The starting design was an antibody Fv modelled against an RNA polymerase sigma factor 70 region 4 type 2 domain-containing protein from Mycobacteriaceae, which it met mainly through its heavy-chain loops. All structures and binding effects described here were computed, and would need confirming by experiment.

Target sequence: MSAFDDAALRYEAALRRLPDAHSLALRLRGAGVADEVICQYLQIEPEGLDSVLELARQKLDAELQKFPKP

Starting design: VH: QVQLQQSGAELMKPGASVKISCKATGYNFTYYLMEWVKQRPGHGLEWIGEIYPYSGRTNYNEKFKGKATFTADTSSNTAYMQLSSLTSEDSAVYYCARGFPGPYFTIDYWGQGTSVTVSS VL: DIKMTQSPSSMYASLGERVTITCKASQDISNYLSWFQQKPGKSPKTLIYRASNLEDGVPSRFSGSGSGQDYSLTISSLEYEDMGIYYCLQNRNTPYTFGSGTKLEIK

Structure prediction before any mutation:
Amino acid sequence: MSAFDDAALRYEAALRRLPDAHSLALRLRGAGVADEVICQYLQIEPEGLDSVLELARQKLDAELQKFPKP
Amino acid sequence: QVQLQQSGAELMKPGASVKISCKATGYNFTYYLMEWVKQRPGHGLEWIGEIYPYSGRTNYNEKFKGKATFTADTSSNTAYMQLSSLTSEDSAVYYCARGFPGPYFTIDYWGQGTSVTVSS
Amino acid sequence: DIKMTQSPSSMYASLGERVTITCKASQDISNYLSWFQQKPGKSPKTLIYRASNLEDGVPSRFSGSGSGQDYSLTISSLEYEDMGIYYCLQNRNTPYTFGSGTKLEIK
């Protein structure tokens, strides 16, 4: 398994453990979806997007830390 | 604010080894890949390979196997590349760069570069 | 290995002109292509990822297009600060490979 496959696998596994709204936010941002469209999918106001993404990233970091050390 | 701070320029003799550091700040070091890239004047850019700091797994461009060795220190958020058995062909600017492992892999932030000069 | 054929190798253009730089991959890379700008003495800066997505902070005069094996970077109206060397990169298969670069100079 390559370094990329290892990183991508862990990223995906962690992402799937997040609440659906947080994982969707991160997937849409990663895909380059416009902020306005992301807000429509999440049913939030534009002013709240940065906070949602930051919280999602914090939760993702926490999930990534639960994996066993190699 | 993502930043990759590389170690300073190196003047080396043929046959020696050099270790270049790349300190990451502003993001979770273990979550992203670290890419290494070589640039010689007139030769453009060459991808050397990558390391996943979480696991220490690597992937090398076949051209650089035996030449480059990647390591990562998660306690200091620093990636390293060692170049062995230096020759004049190794004189170049070397970059570290962050690789995002999401649904669309990207290289998004670059270090400032480290110049290595191998005297003849 | 996937070969990236970038053209032109250098070009001169005037301020305000539309500039197009192309990269052709030796096989289908399914939009796994990035564009980078490198100004003299500086590290590369990512402009475009996944063929057409603009990185944050990159001026909207830059755009990317293409699919399959054929990709383009366009500057809609050239500005003085756009002078430098432009590289494409395929990241579909390892080893990732760069185009040979396009040096863009202002008349």

Binder residues carry the prefix H: (heavy) or L: (light), and target residues carry none. Numbering runs sequentially along each chain.

In CDR-H1, H:L33 rested on the helical residues A3, F4 and A7, and H:Y31 on L64. CDR-H2 reached both ends of the target, with H:Y52, H:S55 and H:R57 around D6, and H:Y54 against the C-terminal loop. CDR-H3 touched F4, A7, Y11, G30 and A31.

The first candidate combined H:Y52->M with L:Y49->D, and predicted affinity decreased. The H:Y52 ring had lain across A3, D6, A7 and R10, whereas the framework residue L:Y49 only grazed R29 and G30. The variant could not be placed reliably. Losing the broad ring was a plausible cost, but the swaps were not separated.

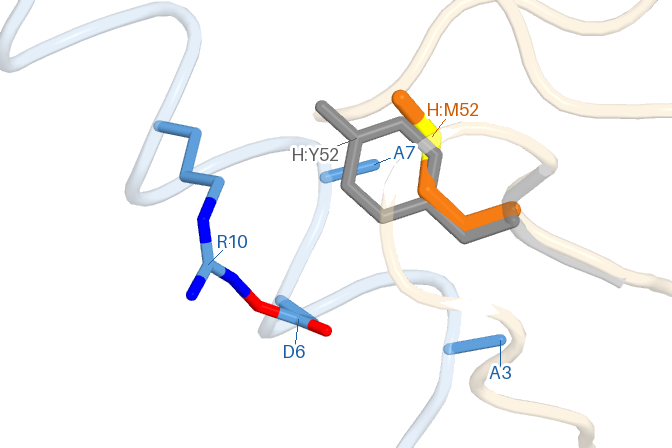
H:Y52->M overlaid on the earlier pose near A3, D6, A7 and R10, with the old side chain gray, the new one orange and target residues blue. Throughout, dashed lines are the polar contacts of just the one model drawn; some don't hold up in repeat predictions, and the text doesn't count them.

Pairing H:E50->R with H:S55->K in CDR-H2 was predicted to destabilize the complex. H:S55 had hydrogen-bonded to D6, and H:E50 had sat at the edge of A3 and F4. Although lysine can pair with aspartate, no dependable pose emerged. These long, positive side chains may have been hard to accommodate in a loop already carrying H:R57.

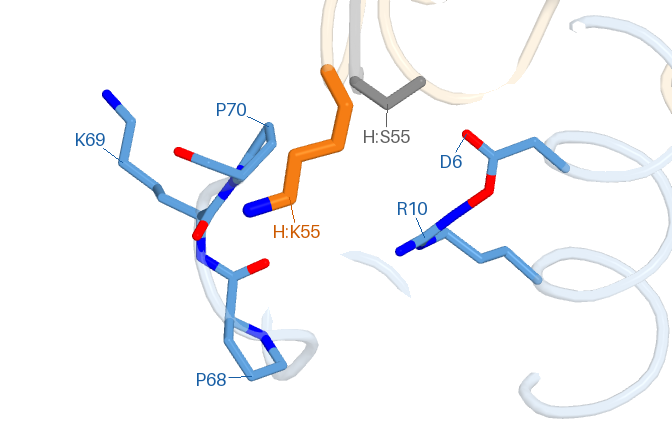
H:S55->K superimposed on the earlier pose, with D6, R10 and P68 to P70.

The single swap H:L33->Y was expected to hurt. Leucine had fitted against the nonpolar patch of A3, F4 and A7. The tyrosine's position was uncertain, but its larger ring and polar tip may have been a poor match for a surface where small alanines allow a close approach.

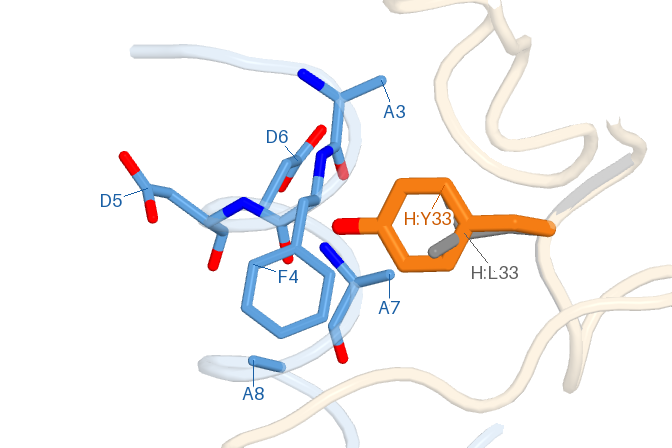
H:L33->Y laid onto the earlier pose beside target residues A3 to A8.

With H:Y52->N alone, predicted affinity decreased. The model gave no trustworthy contacts for the asparagine. Being short and polar, it probably could not replace the flat surface that tyrosine had spread over A3, D6, A7 and R10.

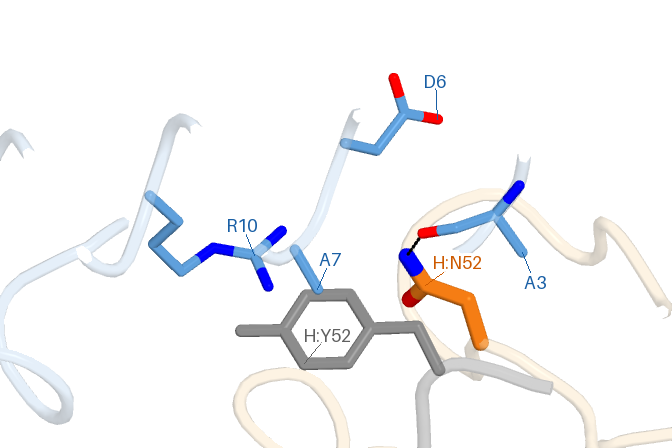
H:Y52->N with A3, D6, A7 and R10.

The next candidate, H:Y52->F, was predicted to destabilize the complex. Phenylalanine kept the ring and lacked only the hydroxyl, yet its placement was unresolved. That hydroxyl had shown no hydrogen bond to the target in the starting model, so the contacts did not explain the loss. An aromatic ring alone appeared insufficient.

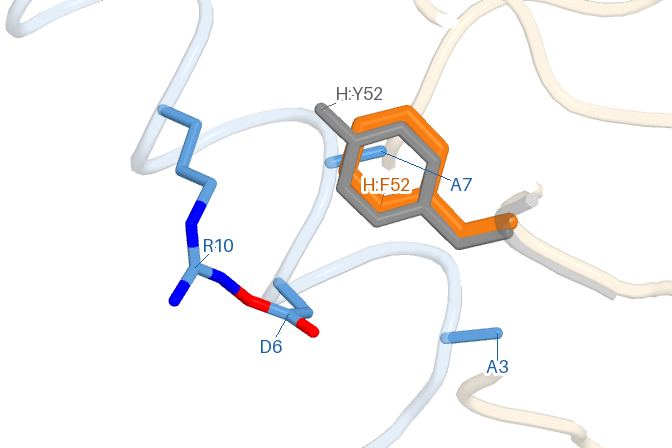
H:Y52->F overlaid on the earlier pose among A3, D6, A7 and R10.

Predicted affinity decreased with H:Y54->L. This CDR-H2 tyrosine had nestled against R10, F67, P68 and P70 and hydrogen-bonded to the P68 backbone. No firm pose was obtained for leucine, which offers neither a flat face for the prolines nor a side-chain hydrogen bond. Either deficit could have mattered.

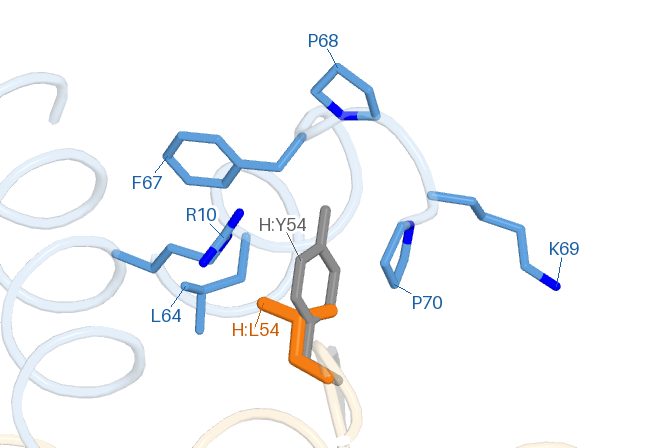
H:Y54->L on the earlier pose, with R10, L64, F67, P68 and P70.

Together, H:L33->R, H:Y52->H and H:F105->M were expected to hurt. The original residues had covered much of the N-terminal helix, with H:F105 of CDR-H3 against F4. Putting a charge on the nonpolar patch beneath H:L33 seemed a likely liability, but with simultaneous swaps and an uncertain pose, no single cause could be assigned.

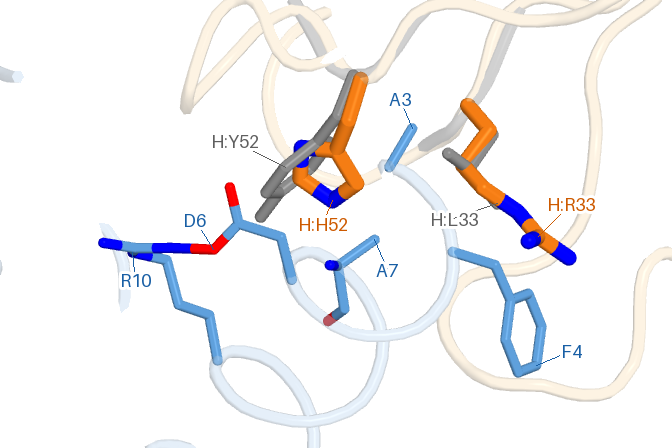
H:Y52->H and H:L33->R superimposed on the earlier pose near A3, F4, D6, A7 and R10.

A candidate carrying H:Y54->P and H:P103->G was predicted to destabilize the complex. It gave up the ring that met the C-terminal loop and the CDR-H3 proline that leaned on Y11, and its own contacts could not be established. Because proline restricts a backbone and glycine loosens it, both loops may also have changed shape.

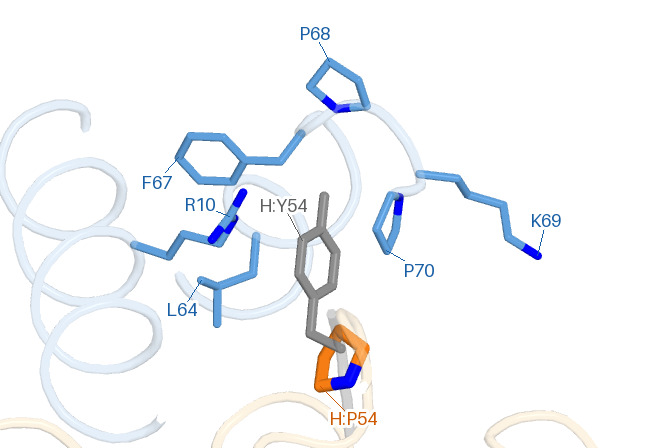
H:Y54->P laid onto the earlier pose beside R10, L64, F67, P68 and P70.

With H:N59->S in CDR-H2, predicted affinity increased. Asparagine had only brushed S2 and A3, whereas serine hydrogen-bonded to the A3 backbone. Nearby, H:R57 gained contact with S2, and H:Y52 lost its contact with A3. The shorter side chain probably set its polar group at a better distance from the start of the helix. This candidate replaced the starting design as the running best.

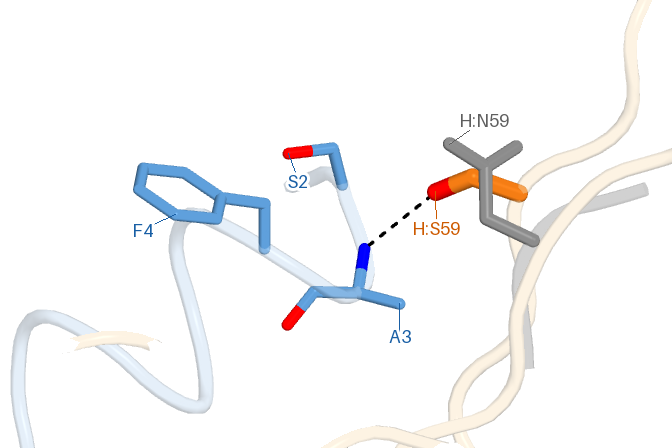
H:N59->S with S2, A3 and F4.

The swaps H:Y31->N and H:F105->Y were predicted to stabilize the complex greatly. In the running best, H:Y31 had lain against D61 and L64, hydrogen-bonding to Q65 and the D61 backbone. Asparagine kept those bonds and the L64 contact, added hydrogen bonds to R10 and the D61 side chain, and bonded to Y11 through its own backbone. Its neighbours H:N28 and H:Y32 also bonded to D61, and H:N28 met Q65. H:Y105 sat on F4 as phenylalanine had, while the H:P103 contact with Y11 and a bond from L:R50 to the A31 backbone were lost.

A compact amide that both donates and accepts hydrogen bonds plausibly suited this polar patch, although neither swap was tested alone. Both were carried forward.

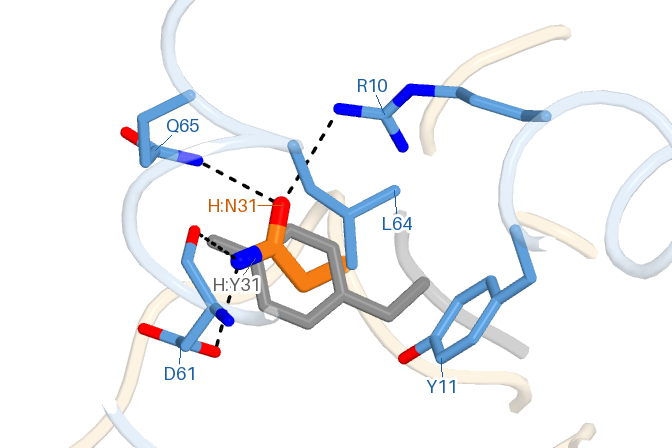
H:Y31->N with R10, Y11, D61, L64 and Q65.

Predicted affinity was essentially unchanged by H:P101->R with H:G102->S in CDR-H3. Proline's packing against F4, A7 and Y11 gave way to a hydrogen bond from the arginine's backbone to target R57. Serine rested on Y11, which glycine had scarcely reached. H:T30 gained a bond to Q65 and H:Y32 engaged target R57, but H:N28 and H:N31 lost bonds to D61, and H:N31 its bond to Y11. Gains and losses apparently cancelled, and neither swap was kept.

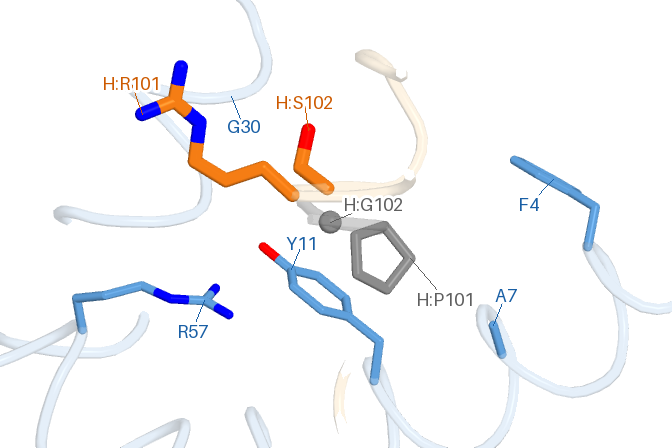
H:P101->R and H:G102->S with target residues F4, A7, Y11, G30 and R57.

The combination of H:G102->L, L:N93->Q and L:T94->S was expected to help. Where glycine had only skimmed Y11 and L60, leucine packed against A8 and Y11. The CDR-L3 positions made no lasting target contact before or after. Elsewhere, H:N31 gained packing against Q65, L:N53 traded packing against R29 for a bond to its backbone, H:P101 left A7, and L:Y49 lost a bond to R29. Added nonpolar coverage of the helix was the likeliest explanation, though leucine was not tested separately. All three swaps entered the running best.

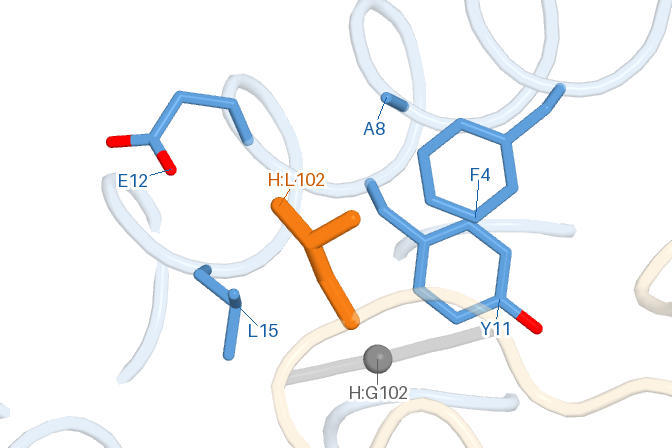
H:G102->L with F4, A8, Y11, E12 and L15.

After H:N28->H, H:S59->Y and H:R98->D, predicted affinity decreased sharply. Histidine kept the Q65 contact and bonded to D61, and aspartate removed a positive CDR-H3 charge near target R57 without making a steady contact itself. Both changes looked favorable locally. Tyrosine, however, exchanged serine's bond to the A3 backbone for contact with S2. H:Y52 regained A3 and H:P101 regained A7, but H:Y52 lost packing against R10, H:N31 lost packing against Q65, and L:N53 lost its bond to R29. Bulk at H:59 or altered support for CDR-H3 may have contributed, but the contacts did not account for so large a drop.

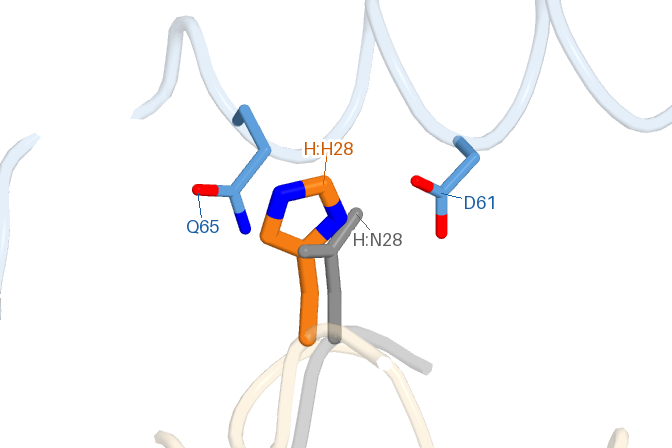
H:N28->H with D61 and Q65.

Introducing H:R57->I, H:P101->M and L:Y49->W was expected to hurt severely. H:R57 had stretched along M1, S2, A3 and D6, forming a salt bridge with D6 and a hydrogen bond to the M1 backbone. H:P101 had met F4 and Y11, and L:Y49 had only just reached R29. The variant had no reliable placement. An isoleucine side chain can supply neither of arginine's polar interactions, a probable cost, although the other swaps may have added to it.

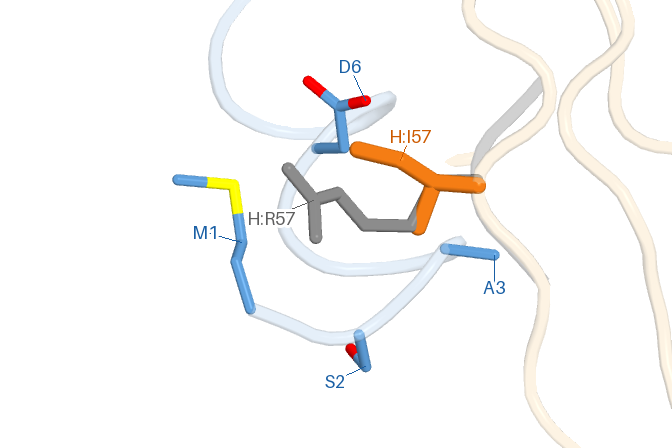
H:R57->I overlaid on the earlier pose near M1, S2, A3 and D6.

The candidate with H:L33->F, H:R57->N and H:F100->H was predicted to destabilize the complex strongly. It enlarged the residue over A3, F4 and A7, removed the charge paired with D6, and put a more polar ring where H:F100 had contacted Y11, L60 and target R57. Its pose remained undetermined. The result agreed with earlier candidates altered at H:L33 or H:R57, without showing which swap mattered most.

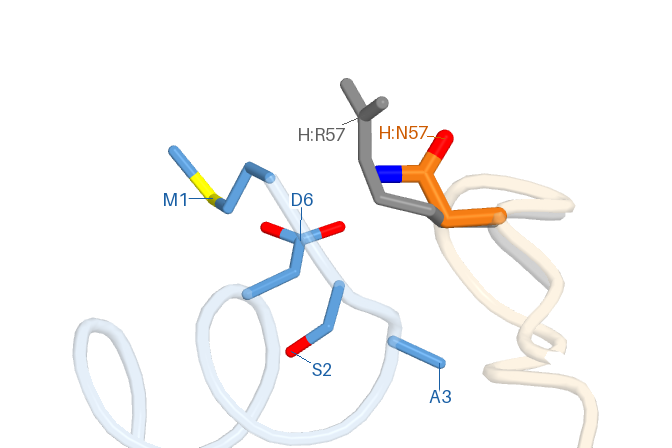
H:R57->N superimposed on the earlier pose beside M1, S2, A3 and D6.

The best design overall carried H:Y31->N, H:N59->S, H:G102->L, H:F105->Y, L:N93->Q and L:T94->S. Its predicted affinity was far above that of the start, and its interface was modelled with confidence.

Final design: VH: QVQLQQSGAELMKPGASVKISCKATGYNFTNYLMEWVKQRPGHGLEWIGEIYPYSGRTSYNEKFKGKATFTADTSSNTAYMQLSSLTSEDSAVYYCARGFPLPYYTIDYWGQGTSVTVSS VL: DIKMTQSPSSMYASLGERVTITCKASQDISNYLSWFQQKPGKSPKTLIYRASNLEDGVPSRFSGSGSGQDYSLTISSLEYEDMGIYYCLQNRQSPYTFGSGTKLEIK

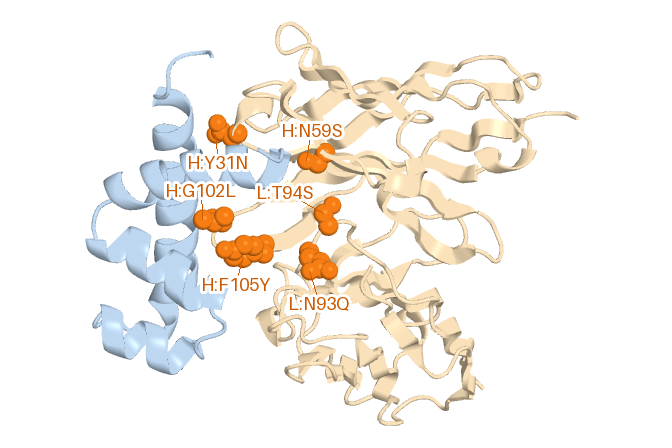
The whole final complex, with the target pale blue, the binder pale orange and side chains that differ from the start as orange spheres.

Against this target, the predictions favored nonpolar coverage of A3, F4, A7, A8 and Y11, supplied by leucines at H:33 and H:102, proline at H:101, and aromatic rings at H:100 and H:105. They favored tyrosine at H:52, which hydrogen-bonded to R10 in the final model, and at H:54, against the C-terminal loop. Around this core they preferred compact polar residues: asparagine at H:31 among R10, D61 and Q65, serine at H:55 for D6, and serine at H:59 for the A3 backbone. Complementary charges completed the interface, with H:R57 paired to D6 and H:D108 to target R57, while the light chain bonded to the backbone of R29 and G30.

Single swaps argued against replacing either CDR-H2 tyrosine or enlarging H:L33. Combined swaps argued, less directly, against removing the H:R57 charge, adding bulk at H:59, or placing long positive side chains at H:50 and H:55.